# Antibody variants against a virulence factor domain protein

The target was a virulence factor domain-containing protein from Alphaproteobacteria. Its site combined helices bearing acidic and hydrophobic side chains with neighboring strands and an arginine-rich loop.

Target sequence: MSDMTIIYWRDIPAQVRVGRGRRAARAVLPERFEQAIDRVAMRIGATDGDAYMAEWRDETVSCEGAPQQAADEKAAALDAAYDKERLKALIDNDGREPAAKG

Starting antibody Fv: VH: QVQLVQSGAEVKKPGASVKVSCKASGYDFSIAPIHWVRQAPGQGLEWMGWIYPGNGDTNYAQKVQGRVTMTADTSTSTAYMDLRSLRSDDTAVYYCARYSILYGRFVWGQGTTVTVSS VL: DIVMTQTPLSLSVTPGQPASISCKSSQSLLHKGKDRFFYWYLQKPGQPPQLLIYEAYLLASGVPDRFSGSGSGTDFTLKISRVEAEDVGIYYCMQILRYPLTFGQGTKVEIK

Backbone model:
Amino acid sequence: MSDMTIIYWRDIPAQVRVGRGRRAARAVLPERFEQAIDRVAMRIGATDGDAYMAEWRDETVSCEGAPQQAADEKAAALDAAYDKERLKALIDNDGREPAAKG
Amino acid sequence: QVQLVQSGAEVKKPGASVKVSCKASGYDFSIAPIHWVRQAPGQGLEWMGWIYPGNGDTNYAQKVQGRVTMTADTSTSTAYMDLRSLRSDDTAVYYCARYSILYGRFVWGQGTTVTVSS
Amino acid sequence: DIVMTQTPLSLSVTPGQPASISCKSSQSLLHKGKDRFFYWYLQKPGQPPQLLIYEAYLLASGVPDRFSGSGSGTDFTLKISRVEAEDVGIYYCMQILRYPLTFGQGTKVEIK
Repeated sequence: MSDMTIIYWRDIPAQVRVGRGRRAARAVLPERFEQAIDRVAMRIGATDGDAYMAEWRDETVSCEGAPQQAADEKAAALDAAYDKERLKALIDNDGREPAAKG
Repeated sequence: QVQLVQSGAEVKKPGASVKVSCKASGYDFSIAPIHWVRQAPGQGLEWMGWIYPGNGDTNYAQKVQGRVTMTADTSTSTAYMDLRSLRSDDTAVYYCARYSILYGRFVWGQGTTVTVSS
Repeated sequence: DIVMTQTPLSLSVTPGQPASISCKSSQSLLHKGKDRFFYWYLQKPGQPPQLLIYEAYLLASGVPDRFSGSGSGTDFTLKISRVEAEDVGIYYCMQILRYPLTFGQGTKVEIK
């Protein structure tokens, strides 16, 4: 049983890690995710003056199986789930998912 | 892969200016910031500021405010750091660096030695 | 500005012996429960800084297991369990939470 951590910049996924310790298994998302993050960060960083690197956040879930395989499979699932339209919506909303609707 | 290649060493007299270049490859240069960091001989590292190349926005460290101009040419993927009114204590190795969000670390250029002497 | 203070500024170590370097920040670097914004670098003579430890604890690629990072918030420690000749250089801590980005003064590690 391992912890899987999905690392986001605001609500845009960037990396998956599996396992504990100093050498956890990891998979990075395709370049278009970095481009989406950078596009938002450039737009908002000019107005806020803060280091855009401070917008990292984590989401942790349990996982089973070989750590590197689990990381790779989750990165592929995120790649598919965050398609072109979803990334565009995130970019247009300053890197955030829309607020939950009541 | 992200790569930053800097211009060669410079020797200048006090009062002159120096312009160091940093050519980037392996990512979209126009939307990611380039940071500049310097290191005087026998001294620690000092952050000088950053530029967002796509829109030209900059953030300069207070110590160099008023003497530094950072620019970028997106057509050549090259960032520039121009330091004016040079003093002997501006003698340093100047580095450009880019933070890779996907890998959670900076990628550094090889450094450019600037020597300011009479 | 966040001031990063390293101690000691110089170490002379017999090969095979442990070394420990402290870095204290003037403000907490804990952000959303994580020390993601704290780094250790090694600068060997004539080279740019090279990353040893990122996010306070994680080893950079190619860094031997004899290096470890610990600490949280304002107090961070780099340990080398058994110092080797290749570990000679100047060690810097760095924070990237807030501008201006700042470094410790450096700790020079030498072999006796």

All structures and binding outcomes here were computed, not measured. H: and L: mark the antibody's heavy and light chains, each numbered sequentially, and unprefixed residues are the target's. Each candidate was built on, and compared with, the best design so far.

## CDR-H3 and the surrounding loops

The first candidate combined H:His35Met, at a position without steady target contact, and L:Leu58Glu, whose leucine had rested against Arg22. Predicted binding was far weaker, and the starting design stayed. The complex could not be modelled reliably, so contacts offered no explanation.

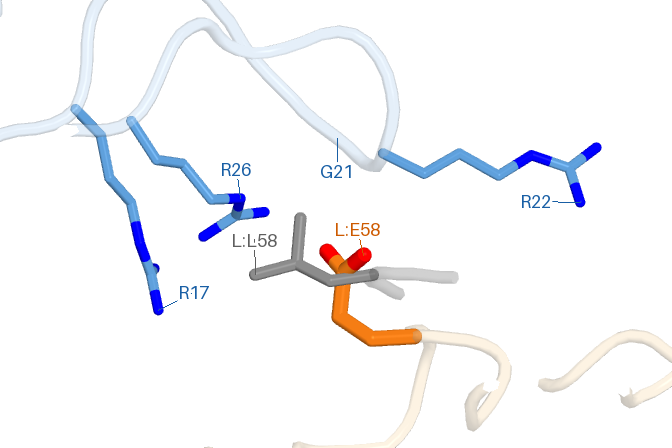
L:Leu58Glu near Arg17, Gly21, Arg22 and Arg26, with the old side chain gray, the new one orange and target residues blue. Only one of the repeated predictions is pictured each time, with dashes for its possible hydrogen bonds; a bond that most other predictions lack is treated as absent in the text.

Next came H:Ala32Ser and H:Gly104Ser. The alanine had grazed Asp38, while the glycine had no regular partner. This candidate scored above the start, and both serines were carried forward. H:Ser32 still only grazed Asp38, but H:Ser104 hydrogen-bonded to Gln15. That added bond plausibly helped, although H:Leu102 lost its packing against Val28.

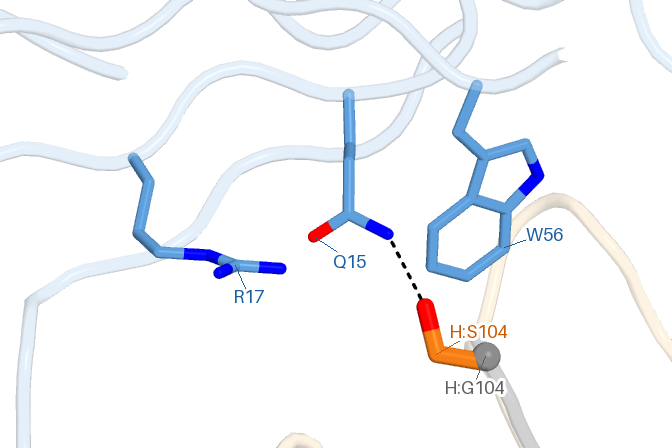
H:Gly104Ser with Gln15, Arg17 and Trp56.

H:Tyr99Ala removed a ring that had brushed Trp56, while L:Glu55Arg reversed a charge that had paired with Arg17. Predicted affinity fell sharply, and neither was kept. No dependable binding geometry emerged. Turning a salt bridge into repulsion between arginines was a likely cause, though losing the ring may also have mattered.

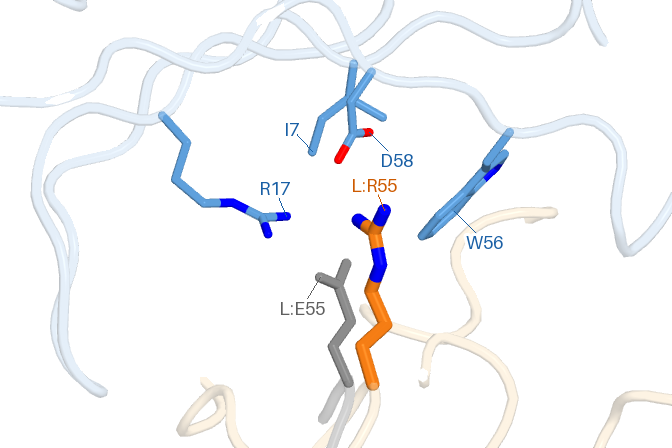
L:Glu55Arg laid onto the earlier design's pose, with Ile7, Arg17, Trp56 and Asp58.

The following candidate carried H:Ile101Asn and L:Tyr99Thr. The isoleucine had packed against Ile37 and Trp56, with its backbone bonded to Glu34, and the tyrosine had lain against Gly49. Predicted binding was stronger, making this the best design so far. H:Asn101 retained those contacts and added a hydrogen bond to Asp38, while L:Thr99 bonded to Asp50 through backbone and side chain. Supplying donors to these carboxylates may have outweighed the packing lost between H:Ile31 and Arg39 and between H:Pro33 and the target's Tyr52.

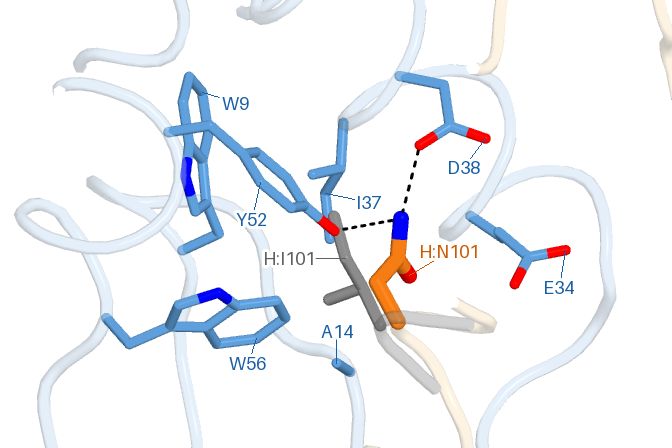
H:Ile101Asn among Glu34, Ile37, Asp38 and Trp56.

## The Asp38 helix and the Arg22 loop

H:Asn101Ile was then tried with L:Arg36Gln and L:Leu58Asp. The asparagine had bonded to Asp38, the arginine had lain on Trp56 and formed a salt bridge with Asp58, and the leucine had touched Arg22. The candidate scored far below the best design so far and was dropped. The bond to Asp38 vanished, and L:Gln36 hardly reached Arg17 or Asp58. L:Asp58 paired with Arg26 and bonded to the Gly21 backbone, but L:Leu59 lost its backbone bond to Arg22. The losses probably outweighed the gains.

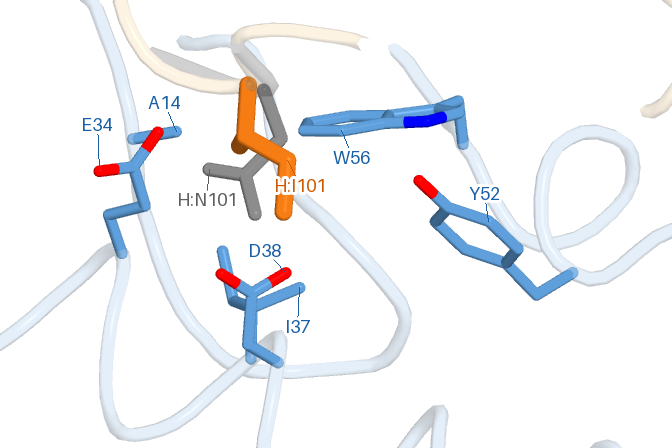
H:Asn101Ile with Glu34, Ile37, Asp38 and Trp56.

H:Ile31Thr shortened a side chain spanning Gln35, Asp38 and Met42. Its companion, L:Lys32Gly, removed a lysine that had contacted Arg57 and bonded to the Trp56 backbone. Predicted affinity fell, so both were set aside. H:Thr31 packed only against Asp38 and Arg39, and L:Gly32 had no lasting partner, suggesting that one or both positions needed more reach.

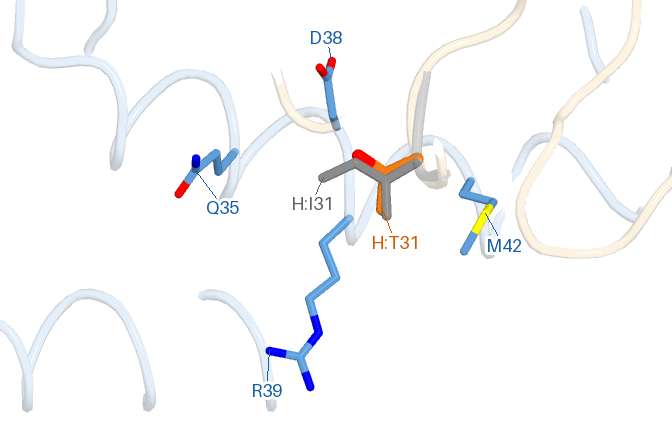
H:Ile31Thr beside Gln35, Asp38, Arg39 and Met42.

In CDR-L2, L:Tyr57Glu and L:Leu58Glu replaced neighbors that had both leaned on Arg22. Binding was predicted to be weaker, and the pair was discarded. L:Glu57 formed a salt bridge with Arg20, and L:Glu58 engaged Arg26 and the Gly21 backbone. However, L:Leu59 lost its hold on Arg22 and Arg23, and L:Val63 its backbone bond to Arg23. Matching the loop's charge apparently did not make up for disturbing its fit.

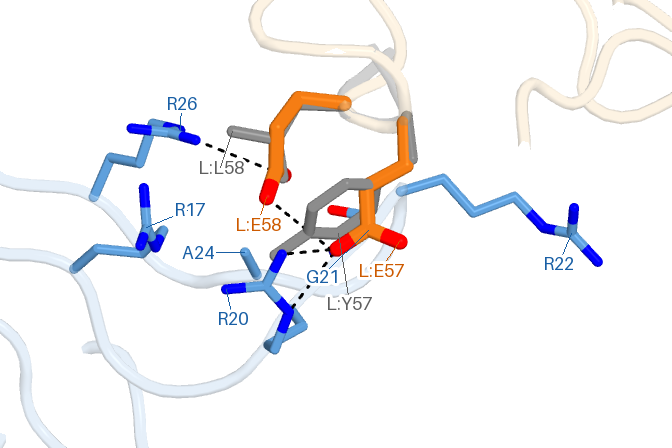
L:Tyr57Glu and L:Leu58Glu with Arg20, Gly21, Arg22 and Arg26.

Another candidate brought together H:Asp57Leu, H:Leu102Lys and L:Leu58Tyr. The aspartate had skimmed Ala46, H:Leu102 had packed against Ala14 and Glu34 with a backbone bond to Gln15, and L:Leu58 had rested on Arg22. Predicted affinity rose, and all three were adopted.

H:Lys102 kept the Gln15 bond, added a backbone bond to Glu34, lay along Val28 and Glu34, and formed a salt bridge with Glu31. L:Tyr58 packed against Arg17 and Arg22 and hydrogen-bonded to Arg17. Each offered both a packing surface and a polar tip, making them likelier contributors than H:Leu57, which only skimmed Thr47.

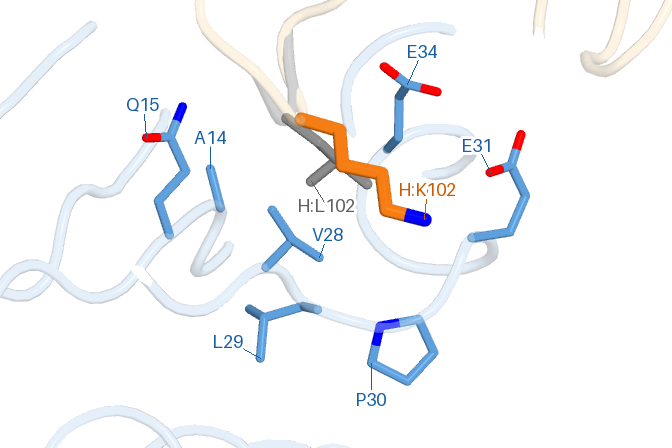
H:Leu102Lys with Ala14, Gln15, Val28, Glu31 and Glu34.

## The surfaces around Met42 and Trp56

H:Tyr99Ile, L:Arg36Leu and L:Ile96Leu came as a group. The tyrosine had covered the target's Tyr52 and Met53, the arginine had engaged Trp56 and Asp58, and the isoleucine had touched Met53. Predicted binding was much weaker, and none was retained. The model gave no trustworthy placement. Leucine could not have preserved the Asp58 salt bridge, but altered packing around Met53 was another possible cost.

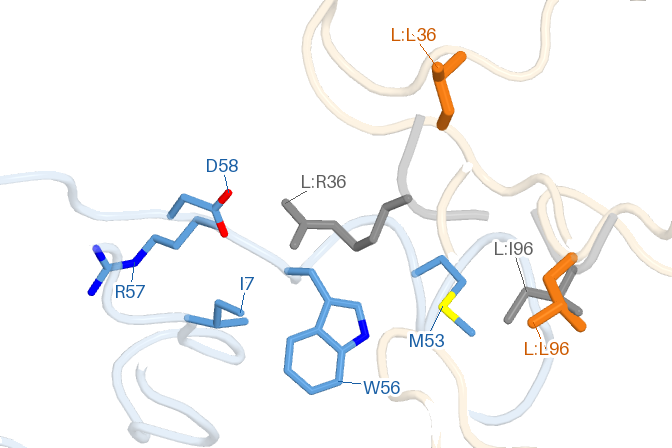
L:Arg36Leu and L:Ile96Leu laid onto the earlier design's pose, with Met53, Trp56 and Asp58.

Around Met42, the replacements were H:Ser30Leu, H:Ile31Gly and H:Asn55Phe. The serine had brushed that methionine, the asparagine had packed against it, and the isoleucine had covered it along with Gln35, Asp38 and Arg39. This set scored below the best design so far and was left behind. H:Leu30 found no steady contact, H:Gly31 scarcely met Asp38 and Arg39, and H:Phe55 stayed on Met42. Losing the isoleucine's broad contact with the helix was the simplest explanation.

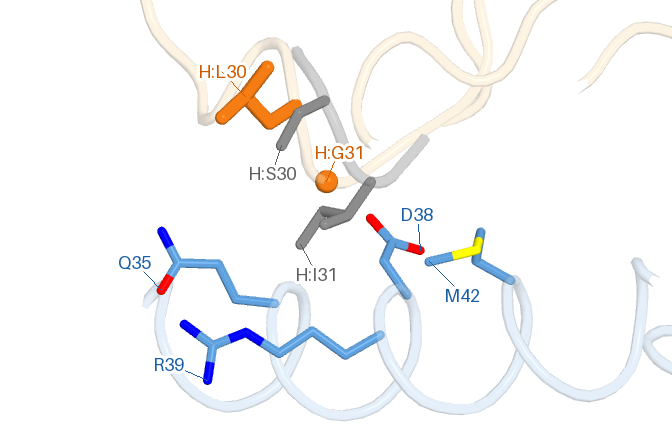
H:Ser30Leu and H:Ile31Gly near Gln35, Asp38, Arg39 and Met42.

H:Tyr52Arg changed another partner of Met42, while H:Asn101Tyr enlarged the residue that had sat against Ile37 and Trp56 and bonded to Asp38. Predicted affinity fell, and neither went forward. H:Arg52 still met Met42 and bonded to the Ala41 backbone. H:Tyr101 extended its packing to the target's Trp9 and Tyr52 but gave up the side-chain bonds to Asp38 and the Glu34 backbone. Those bonds may have been worth more than added bulk.

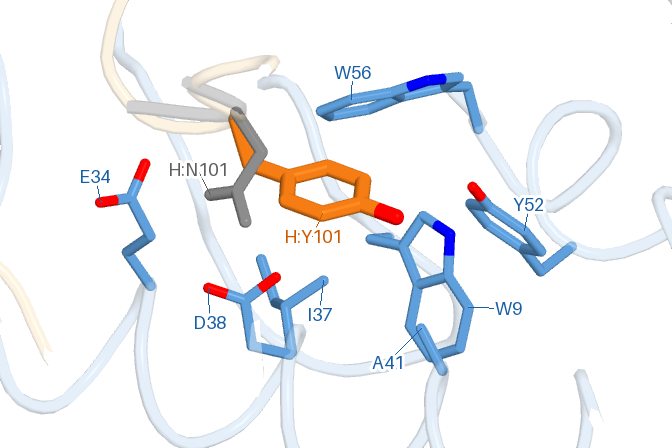
H:Asn101Tyr among the target's Trp9, Ile37, Asp38, Tyr52 and Trp56.

H:Gly54Phe added a ring where glycine had just reached Met42, and L:Arg36Thr shortened the partner of Trp56 and Asp58. The result scored far below the best design so far, which stood. H:Phe54 packed against Met42 as H:Asn55 lost that contact, and L:Thr36 held nothing steadily. With one Met42 contact merely traded for another, the missing arginine seemed the larger cost.

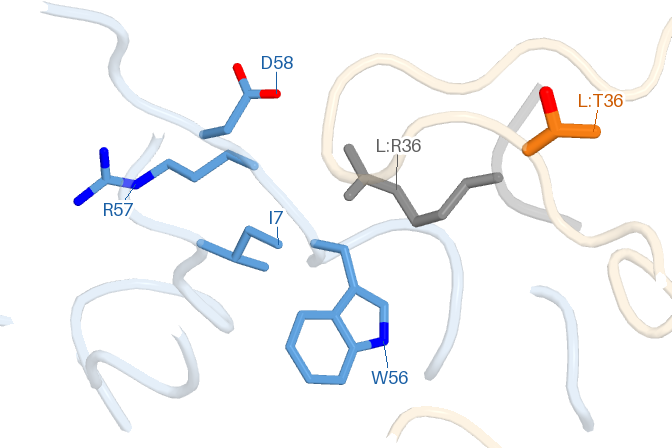
L:Arg36Thr with Ile7, Trp56, Arg57 and Asp58.

## The rim and the Gln15 strand

H:Gly26Lys and H:Tyr27Ser altered residues in faint contact with Glu31, alongside L:Tyr57Ile at the fringe of Arg22. Predicted binding was weaker, so none was kept. Neither heavy-chain replacement made steady contact, and L:Ile57 remained marginal. Elsewhere, L:Ser68 left Arg22, while hydrogen bonds to Asp38 and the Met42 backbone appeared. These mixed changes did not clearly explain the decline.

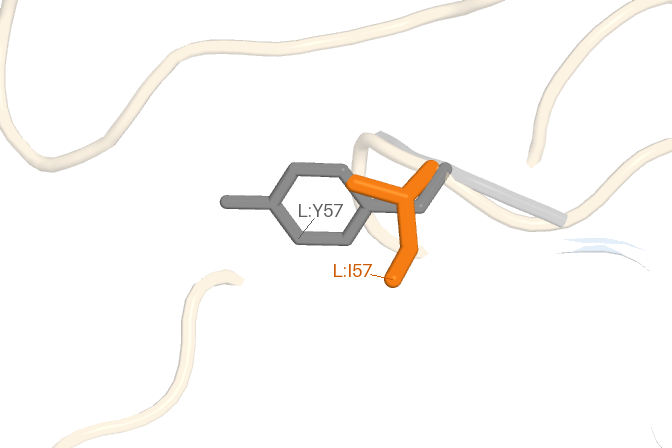
L:Tyr57Ile, with no target residue close enough to be drawn.

H:Ser30Thr, H:Ser104Arg and L:Leu97Lys followed. H:Ser30 had grazed Met42, H:Ser104 had bonded to Gln15, and the leucine had skirted Gly49, Asp50 and Met53. Predicted affinity was about level, and the best design so far remained. H:Arg104 packed against Ile7 and Trp56, a gain perhaps offset by its nearness to the like-charged Arg17 and by the loss of Gln15 bonds here and at H:Asn101. The other replacements stayed peripheral.

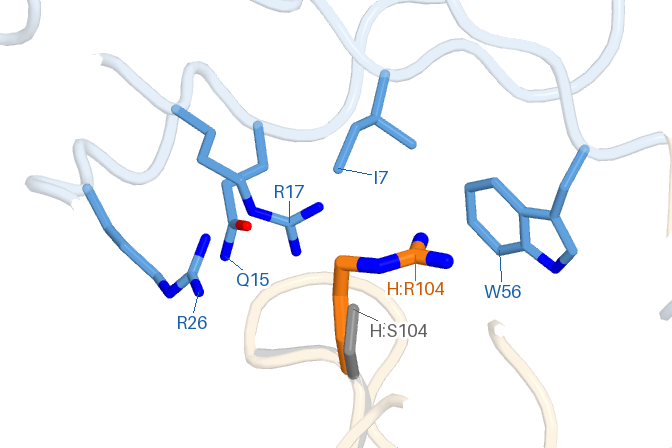
H:Ser104Arg with Ile7, Gln15, Arg17 and Trp56.

H:Asn55Gln and H:Tyr103Trp enlarged residues that had rested on Met42 and Val28, respectively. Predicted binding was essentially unchanged, and the pair was not adopted. Each new side chain kept the same partner, suggesting room for conservative changes with little to gain.

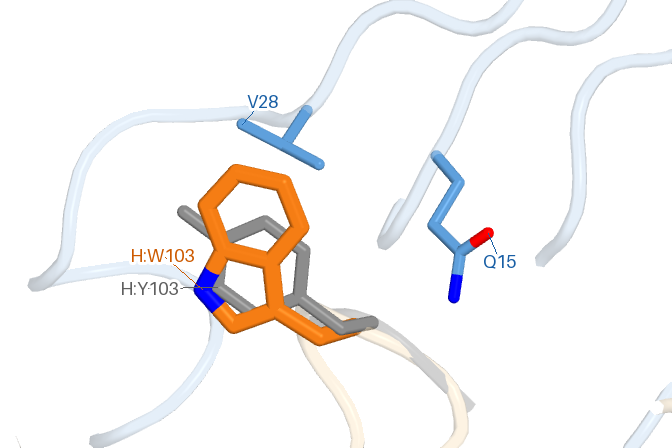
H:Tyr103Trp beside Gln15 and Val28.

## The whole interface

The best design overall carried H:Ala32Ser, H:Asp57Leu, H:Ile101Asn, H:Leu102Lys, H:Gly104Ser, L:Leu58Tyr and L:Tyr99Thr. It scored far above the start, with a confidently predicted interface.

Final sequence: VH: QVQLVQSGAEVKKPGASVKVSCKASGYDFSISPIHWVRQAPGQGLEWMGWIYPGNGLTNYAQKVQGRVTMTADTSTSTAYMDLRSLRSDDTAVYYCARYSNKYSRFVWGQGTTVTVSS VL: DIVMTQTPLSLSVTPGQPASISCKSSQSLLHKGKDRFFYWYLQKPGQPPQLLIYEAYYLASGVPDRFSGSGSGTDFTLKISRVEAEDVGIYYCMQILRTPLTFGQGTKVEIK

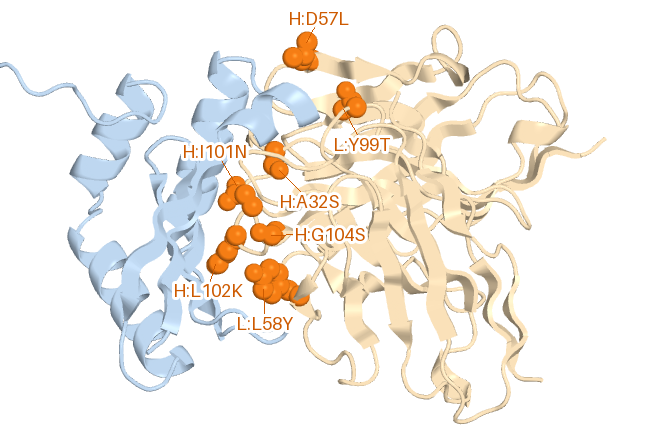
The final complex, with the target pale blue, the antibody pale orange and side chains that differ from the start as orange spheres.

Because replacements always came in groups, preferences at single positions remained inferences. The predictions favored a CDR-H3 offering donors and positive charge to the acidic helix: H:Arg98 for Glu34 and Asp38, a compact amide at H:Asn101 for Asp38, and H:Lys102 for Glu31, with H:Ser104 bonding to nearby Gln15. Around these, they favored hydrophobic bulk at H:Ile31 and an aromatic ring at H:Tyr99.

On the light chain, they favored a long, positive L:Arg36 spanning Trp56 and Asp58, an acidic L:Glu55 facing Arg17 and Arg26, an aromatic L:Tyr58 against Arg17 and Arg22, and a small, polar L:Thr99. They disfavored candidates that shrank H:Ile31, reversed the charge of L:Glu55 or put an acid at light-chain position 58, despite the arginines nearby. Every candidate that gave up L:Arg36 or H:Tyr99 had far weaker predicted binding.